The starting design is a 76-residue minibinder against the C-terminal domain of a bacterial beta-ketoacyl-[acyl-carrier-protein] synthase III.

Target: MAGREVFKNAVRTMAQAASRALERAGLTADQVDLLVPHQANIRIIEATASHAHIPMERVYVNVDRYGNTSSASIPVALDEARRTGRLQSGMNVLLVTFGAGFTWGAAVLTW

Starting design: QPETPEEIVEKAEEEYEKLKKSGKKPVIKVLIVGDDPESEATKELAASVIRAKYGRRKKVALEFSDKGEIILKFYN

A model of the two together, with the target as the first chain:
Amino acid sequence: MAGREVFKNAVRTMAQAASRALERAGLTADQVDLLVPHQANIRIIEATASHAHIPMERVYVNVDRYGNTSSASIPVALDEARRTGRLQSGMNVLLVTFGAGFTWGAAVLTW
Amino acid sequence: QPETPEEIVEKAEEEYEKLKKSGKKPVIKVLIVGDDPESEATKELAASVIRAKYGRRKKVALEFSDKGEIILKFYN
């Protein structure tokens, strides 16, 4: 029960933060070239992307490269995406995270 | 030993007054939307943005919007 409620709240909160960050940047979801989420849980990632209207092909997921989520850090994911060509100059990047104590954040930047 | 998100954010806050006095204009602005600018997630996200592309090559200042949201400003 409690774990399922935490999951639902995290997805809703991150999707709302993503939408607000896009609105403040003057962008729509279809203008997002890459969503880079905190990589802790693939089910949260999928649900958040769905609620933010971003297709999974535009979501950076690195759990399959490491077999387990070994890189939970957004800076590591961004550096990997840059080095592999997935993230290039001029792309609109949406970042979403949540943390301890039910905290959350989102940001939009043009790379 | 790597800097904590708190240390990174604090350094950016300290740079604000210097960069404001310089008269330089930022080349990049990033808004951080979160539950609370003092929360762990908000600070980690701000630190992540600072580390990722611009922090090593540009000076960064941190200020707050009129709604209390974090604004990161990057300068050449």
């Amino acid at each position: 029960m409690a774990g399922r409620e935490v999951f639902k709240n995290a997805v809703r909160t991150m999707a709302q933060a993503a939408s607000r960050a896009l609105e403040r940047a003057g962008l729509t979801a279809d203008q997002v070239d890459l969503l880079v989420p905190h990589q802790a849980n693939i089910r949260i990632i999928e649900a958040t992307a769905s609620h933010a209207h971003i297709p999974m092909e535009r979501v950076y997921v690195n759990v399959d490269r490491y077999g387990n989520t070994s890189s939970a850090s957004i800076p590591v994911a961004l550096d990997e995406a840059r080095r592999t060509g997935r993230l290039q100059s001029g792309m609109n990047v949406l970042l979403v995270t949540f943390g301890a104590g039910f905290t959350w954040g989102a940001a939009v930047l043009t790379w | 030993q790597p800097e904590t998100p708190e240390e990174i954010v604090e350094k950016a806050e300290e740079e604000y007054e210097k960069l404001k006095k310089s008269g330089k204009k930022p080349v990049i602005k990033v808004l951080i939307v979160g539950d609370d600018p003092e929360s762990e997630a908000t600070k980690e996200l701000a630190a992540s943005v600072i580390r990722a592309k611009y922090g090593r090559r540009k000076k960064v200042a941190l200020e707050f919007s009129d709604k209390g949201e974090i604004i990161l400003k990057f300068y050449n």

All structures and binding effects here come from computation, not measurement. The binder's first strand pairs with a target strand, with backbone hydrogen bonds from Val33 to target Ala106 and from Asp35 to target Trp104. Its second helix lies across the target's sheet and reaches the helix carrying Ile74, Pro75 and Leu78. Binder Glu69 forms a salt bridge with target Arg24.

Each trial mutates the incumbent, the best binder design so far.

## Trial 1: Positions 41 and 45

How do Ala41Gln and Leu45Gln together rate as a change to binding?

Prediction: Very harmful, most likely. In the incumbent's second helix, Ala41 rests against target Phe98, Thr103 and Trp104, while Leu45 covers target Leu95, Thr97 and Gly105 through Ala107. The variant has no reliable docked position. Burying polar amides on this largely nonpolar surface is probably costly, though either mutation could be responsible.

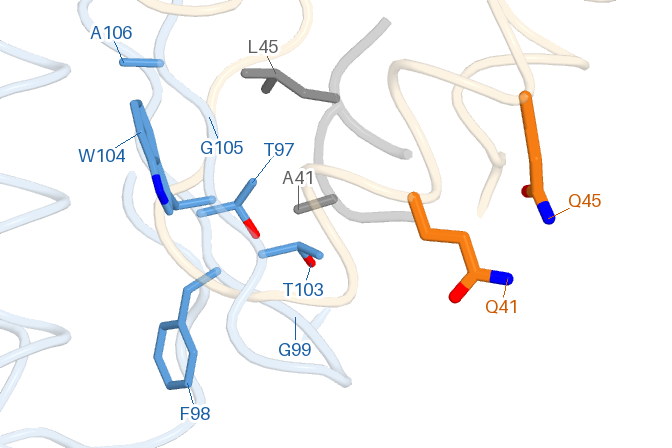
Ala41Gln and Leu45Gln overlaid on the incumbent's pose near target Phe98, Trp104 and Ala106, with old side chains gray, new ones orange and target residues blue. Dashes in these pictures mark polar contacts in a single prediction; the description keeps to bonds found in a majority of the models.

## Trial 2: Position 69

Suppose Glu69Asp were present. Would the design bind more poorly?

Prediction: No, about as well as before. The shorter acid on the third strand keeps the salt bridge to target Arg24, suggesting some latitude in length. Glu69 stays.

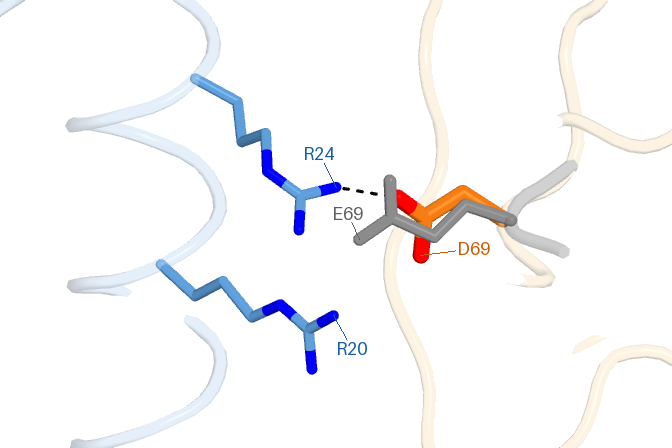
Glu69Asp with target Arg20 and Arg24.

## Trial 3: Position 30

Is the Val30Ala variant worse at binding than the incumbent?

Prediction: No, it is better, and it becomes the incumbent. Val30, in the first strand, only grazes target Ala107 through Leu109, whereas alanine settles against Leu109. Binder Leu31 gains a backbone hydrogen bond to target Val108, Ile32 meets target Ala107, and Glu69 leans on target Arg24. The smaller side chain seems to let the strands close together.

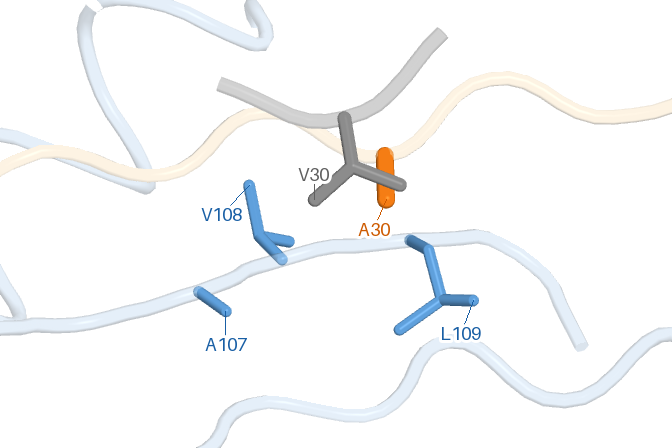
Val30Ala with target Ala107, Val108 and Leu109.

## Trial 4: Positions 41 and 56

What do Ala41Val and Arg56Glu together do for binding?

Prediction: They most likely help, and both are carried forward. Valine keeps alanine's contacts with target Thr103 and Trp104 while offering more nonpolar surface. Binder Val33 gains contact with target Ala106, and Ser39 leaves target Thr103. Loop position 56 has no lasting target contact before or after. Better filling at 41 is plausible, but the charge reversal could also contribute.

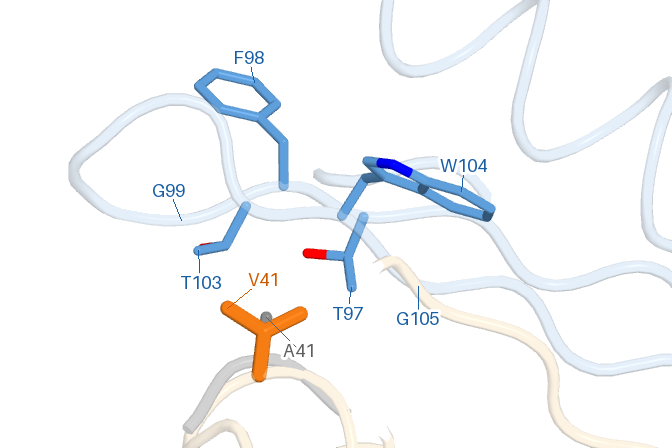
Ala41Val with target Phe98, Thr103 and Trp104.

## Trial 5: Position 28

With Ile28Val, would the design be a poorer binder?

Prediction: No, it is about as good. Either side chain on the first strand only brushes target Leu109 through Trp111, so one carbon fewer seems unimportant. Binder Glu56 gains a hydrogen bond to target Trp111 without evident benefit. Ile28 stays.

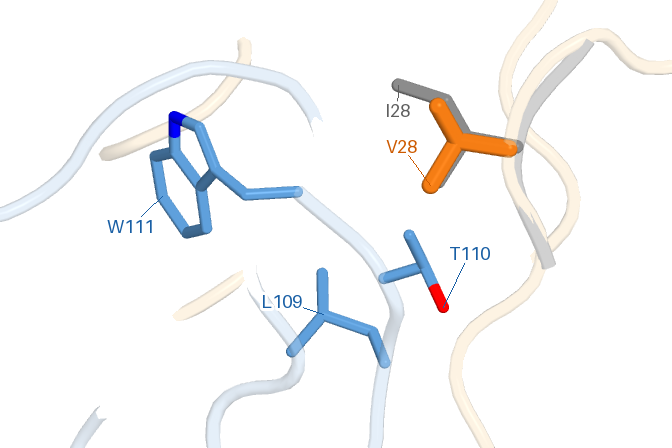
Ile28Val with target Leu109, Thr110 and Trp111.

## Trial 6: Position 31

Does the Leu31Gln variant bind worse than the incumbent?

Prediction: Yes, far worse. Leu31, in the first strand, lies against target Arg24. Glutamine keeps that contact and the backbone pairing, adds a hydrogen bond to Arg24 and reaches target Ala25. However, binder Ala30 loses target Leu109, and Val33 loses target Trp104 and Ala106. The new bond apparently cannot repay looser packing along the strand.

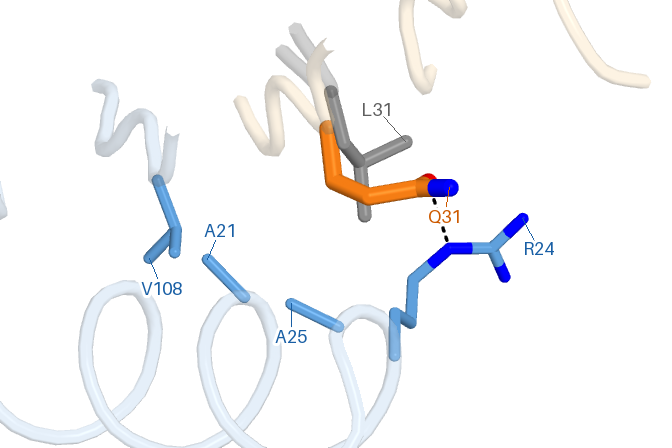
Leu31Gln with target Ala21, Arg24, Ala25 and Val108.

## Trial 7: Position 31

How does Leu31Trp rate as a change to binding?

Prediction: Harmful, most likely. Tryptophan also touches target Arg24 and Ala25, and binder Val49 gains contact with target Leu109, but Val33 again loses target Trp104 and Ala106. Together with the glutamine result, this suggests that leucine's shape matters as well as its nonpolar character.

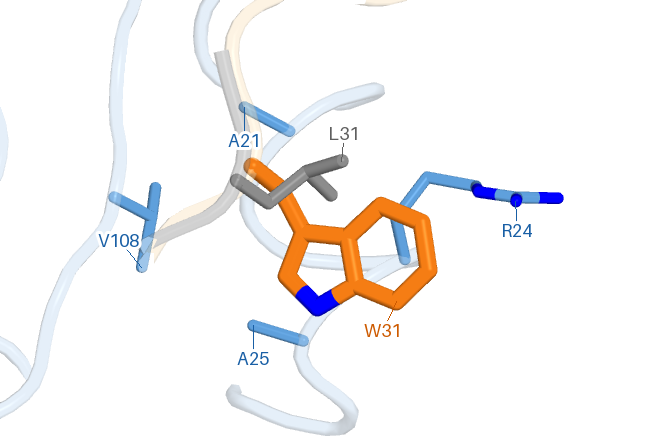
Leu31Trp with target Ala21, Arg24, Ala25 and Val108.

## Trial 8: Positions 48 and 69

Suppose Ser48Asp and Glu69Ala were both present. Would binding suffer?

Prediction: No, it stays about the same, and neither is kept. Aspartate on the second helix touches target Pro75 as serine does. Alanine gives up the incumbent's salt bridges to target Arg20 and Arg24. Meanwhile, binder Lys67 trades charge repulsion with Arg24 for a backbone hydrogen bond, and Lys53 loses its bond to target Trp111. The salt bridges may be dispensable, or the changes may offset each other.

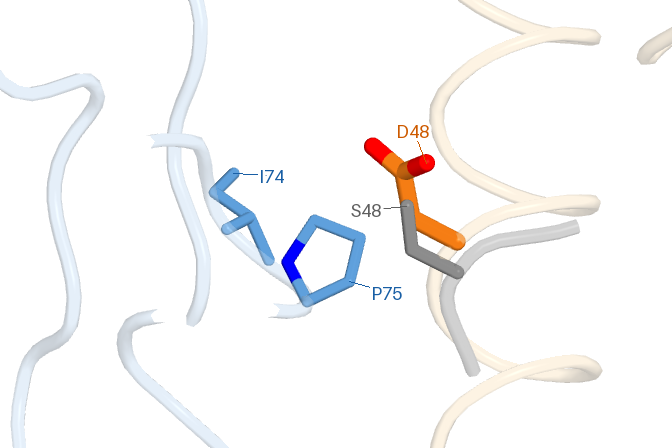
Ser48Asp with target Ile74 and Pro75.

## Trial 9: Position 52

Is the Ala52Arg variant a weaker binder than the incumbent?

Prediction: Yes, it is weaker. Ala52, in the second helix, nestles against target Leu78 and Trp111. Arginine keeps Leu78, reaches target Pro75 and Asp79, and hydrogen-bonds to Pro75's backbone, but loses Trp111. A long, charged side chain probably fits this nonpolar spot poorly.

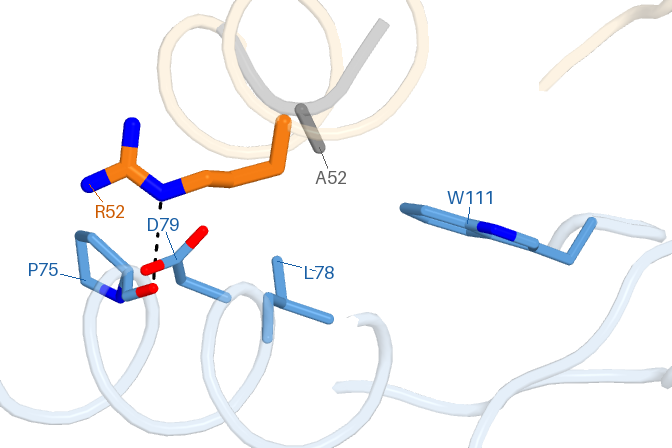
Ala52Arg with target Pro75, Leu78, Asp79 and Trp111.

## Trial 10: Positions 30 and 45

How do Ala30Leu and Leu45Asp together affect binding?

Prediction: They most likely do great harm, leaving no dependable pose. In the incumbent, Ala30 touches target Leu109, and Leu45 covers target Ile74, Leu95 and Gly105 through Ala107. Aspartate would bury a charge there, while leucine could crowd the paired strands. Their effects cannot be separated.

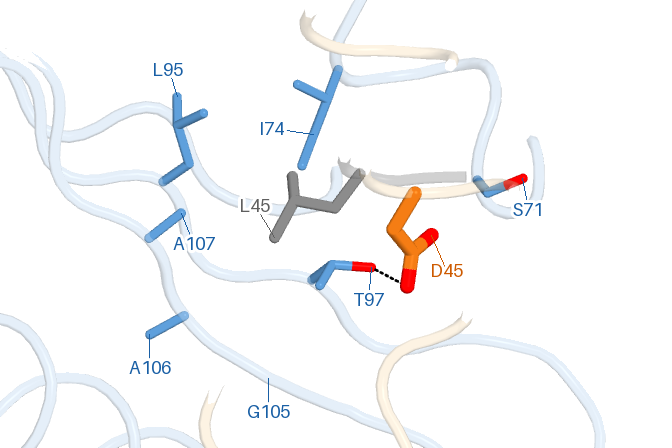
Leu45Asp with target Ile74, Leu95, Thr97 and Gly105 through Ala107.

## Trial 11: Positions 29 and 67

Would Lys29Trp with Lys67His make this a poorer binder?

Prediction: Yes, a poorer one. On the first strand, tryptophan skims target Leu109 and Thr110, much as lysine does. In the loop, histidine replaces a like-charge encounter with target Arg24 with a hydrogen bond. That looks favorable, so the contacts leave the decline unexplained.

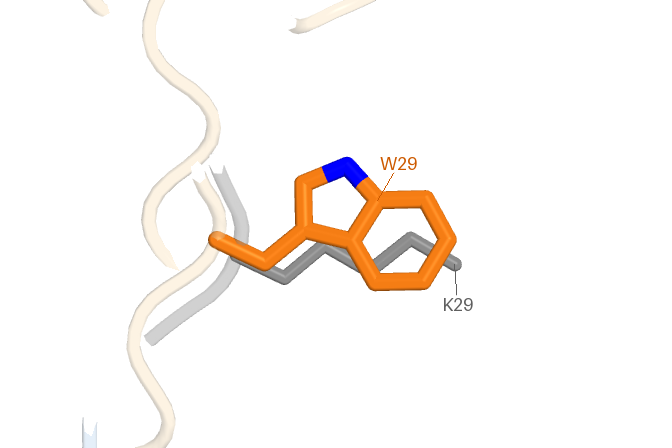
Lys29Trp, with no target residue near enough to be drawn.

## Trial 12: Positions 41 and 49

Is the variant with Val41Gly and Val49Ile worse at binding than the incumbent?

Prediction: Yes, worse. Glycine gives up valine's packing against target Thr103 and Trp104, while isoleucine, farther along the helix, firms up a faint contact with target Leu95. Binder Ser39 replaces Asp35 against target Thr103, and Val33 loses target Trp104 and Ala106. Glycine may leave a gap and loosen the helix, though its effect is not isolated.

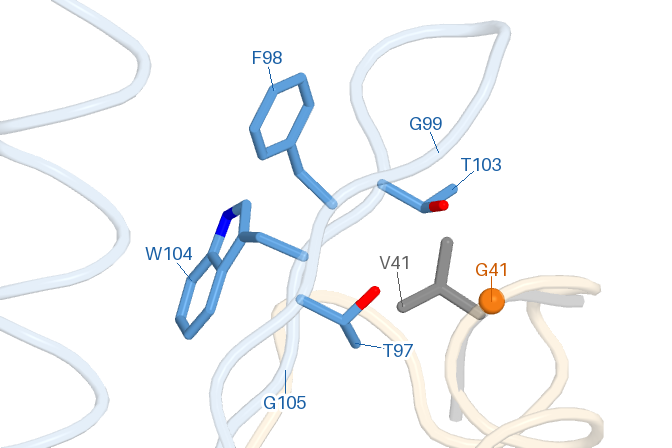
Val41Gly with target Phe98, Thr103 and Trp104.

## Trial 13: Position 65

How does Ser65Ala rate as a change to binding?

Prediction: Very harmful, most likely. Ser65, in the second strand, scarcely reaches target Arg24, and alanine has no stable target contact. Binder Ala30 loses target Leu109, and Lys67 moves away from Arg24. These shifts hardly explain so large a drop; the hydroxyl may support the binder's own fold.

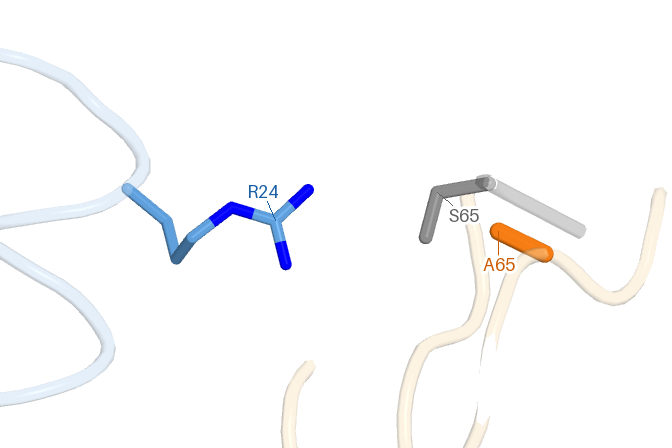
Ser65Ala with target Arg24.

## Trial 14: Position 69

Suppose Glu69Leu were present. Would the design bind less well?

Prediction: Yes, less well. Leucine forfeits the salt bridges to target Arg20 and Arg24 and makes only glancing contact with Arg24. Since alanine is tolerated alongside Ser48Asp, lost charge may be only part of the cause; nonpolar bulk may also suit this charged site poorly.

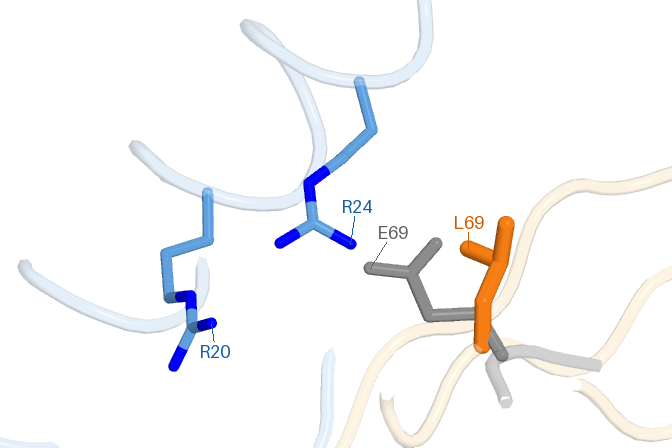
Glu69Leu with target Arg20 and Arg24.

## Trial 15: Position 69

Does the Glu69Arg variant fall behind the incumbent in binding?

Prediction: Yes, it does. The salt bridges give way to a positive charge beside target Arg24. Repulsion is a likely cause, even though binder Lys67 no longer sits near that arginine.

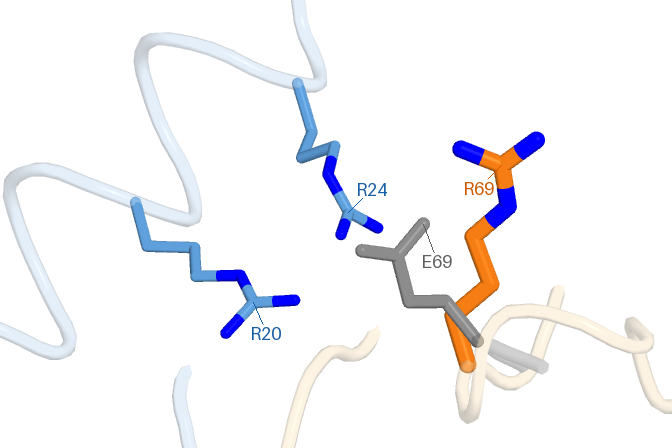
Glu69Arg with target Arg20 and Arg24.

## Trial 16: Position 34

How does Gly34Ser rate as a change to binding?

Prediction: Beneficial, most likely, and it is kept. Both residues lie only lightly against target Trp104 and Gly105, so contacts do not explain the gain. Serine is less flexible than glycine and may steady the first strand between Val33 and Asp35, which both pair with the target's backbone.

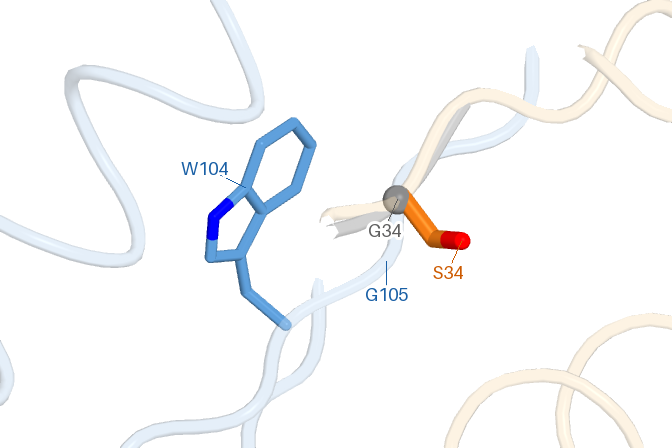
Gly34Ser with target Trp104 and Gly105.

## The resulting design

The best design carries Val30Ala, Gly34Ser, Ala41Val and Arg56Glu. It is predicted to bind far better than the start, with a confidently modelled interface.

Final design: QPETPEEIVEKAEEEYEKLKKSGKKPVIKALIVSDDPESEVTKELAASVIRAKYGERKKVALEFSDKGEIILKFYN

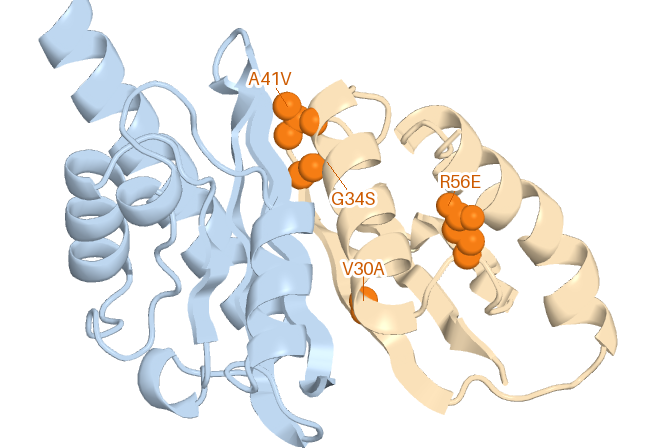
The final complex, with the target pale blue, the binder pale orange and side chains that differ from the start as orange spheres.

## What this target wants

The predictions favor a binder strand paired closely with target Trp104, Ala106 and Val108 through binder positions 35, 33 and 31. Along it, they prefer alanine at 30, leucine at 31 and serine over glycine at 34, with Val33 packed against the target.

On the helix, they favor nonpolar side chains: valine at 41, leucine at 45 and a small alanine at 52, although the evidence for 41 and 45 comes from paired mutations. Near target Arg24, they favor keeping Ser65 and accept either acid at 69.

They disfavor glutamine or tryptophan at 31, arginine at 52, leucine or arginine at 69, and probably polar or charged groups at 45. An added hydrogen bond is not expected to help when it costs close nonpolar packing.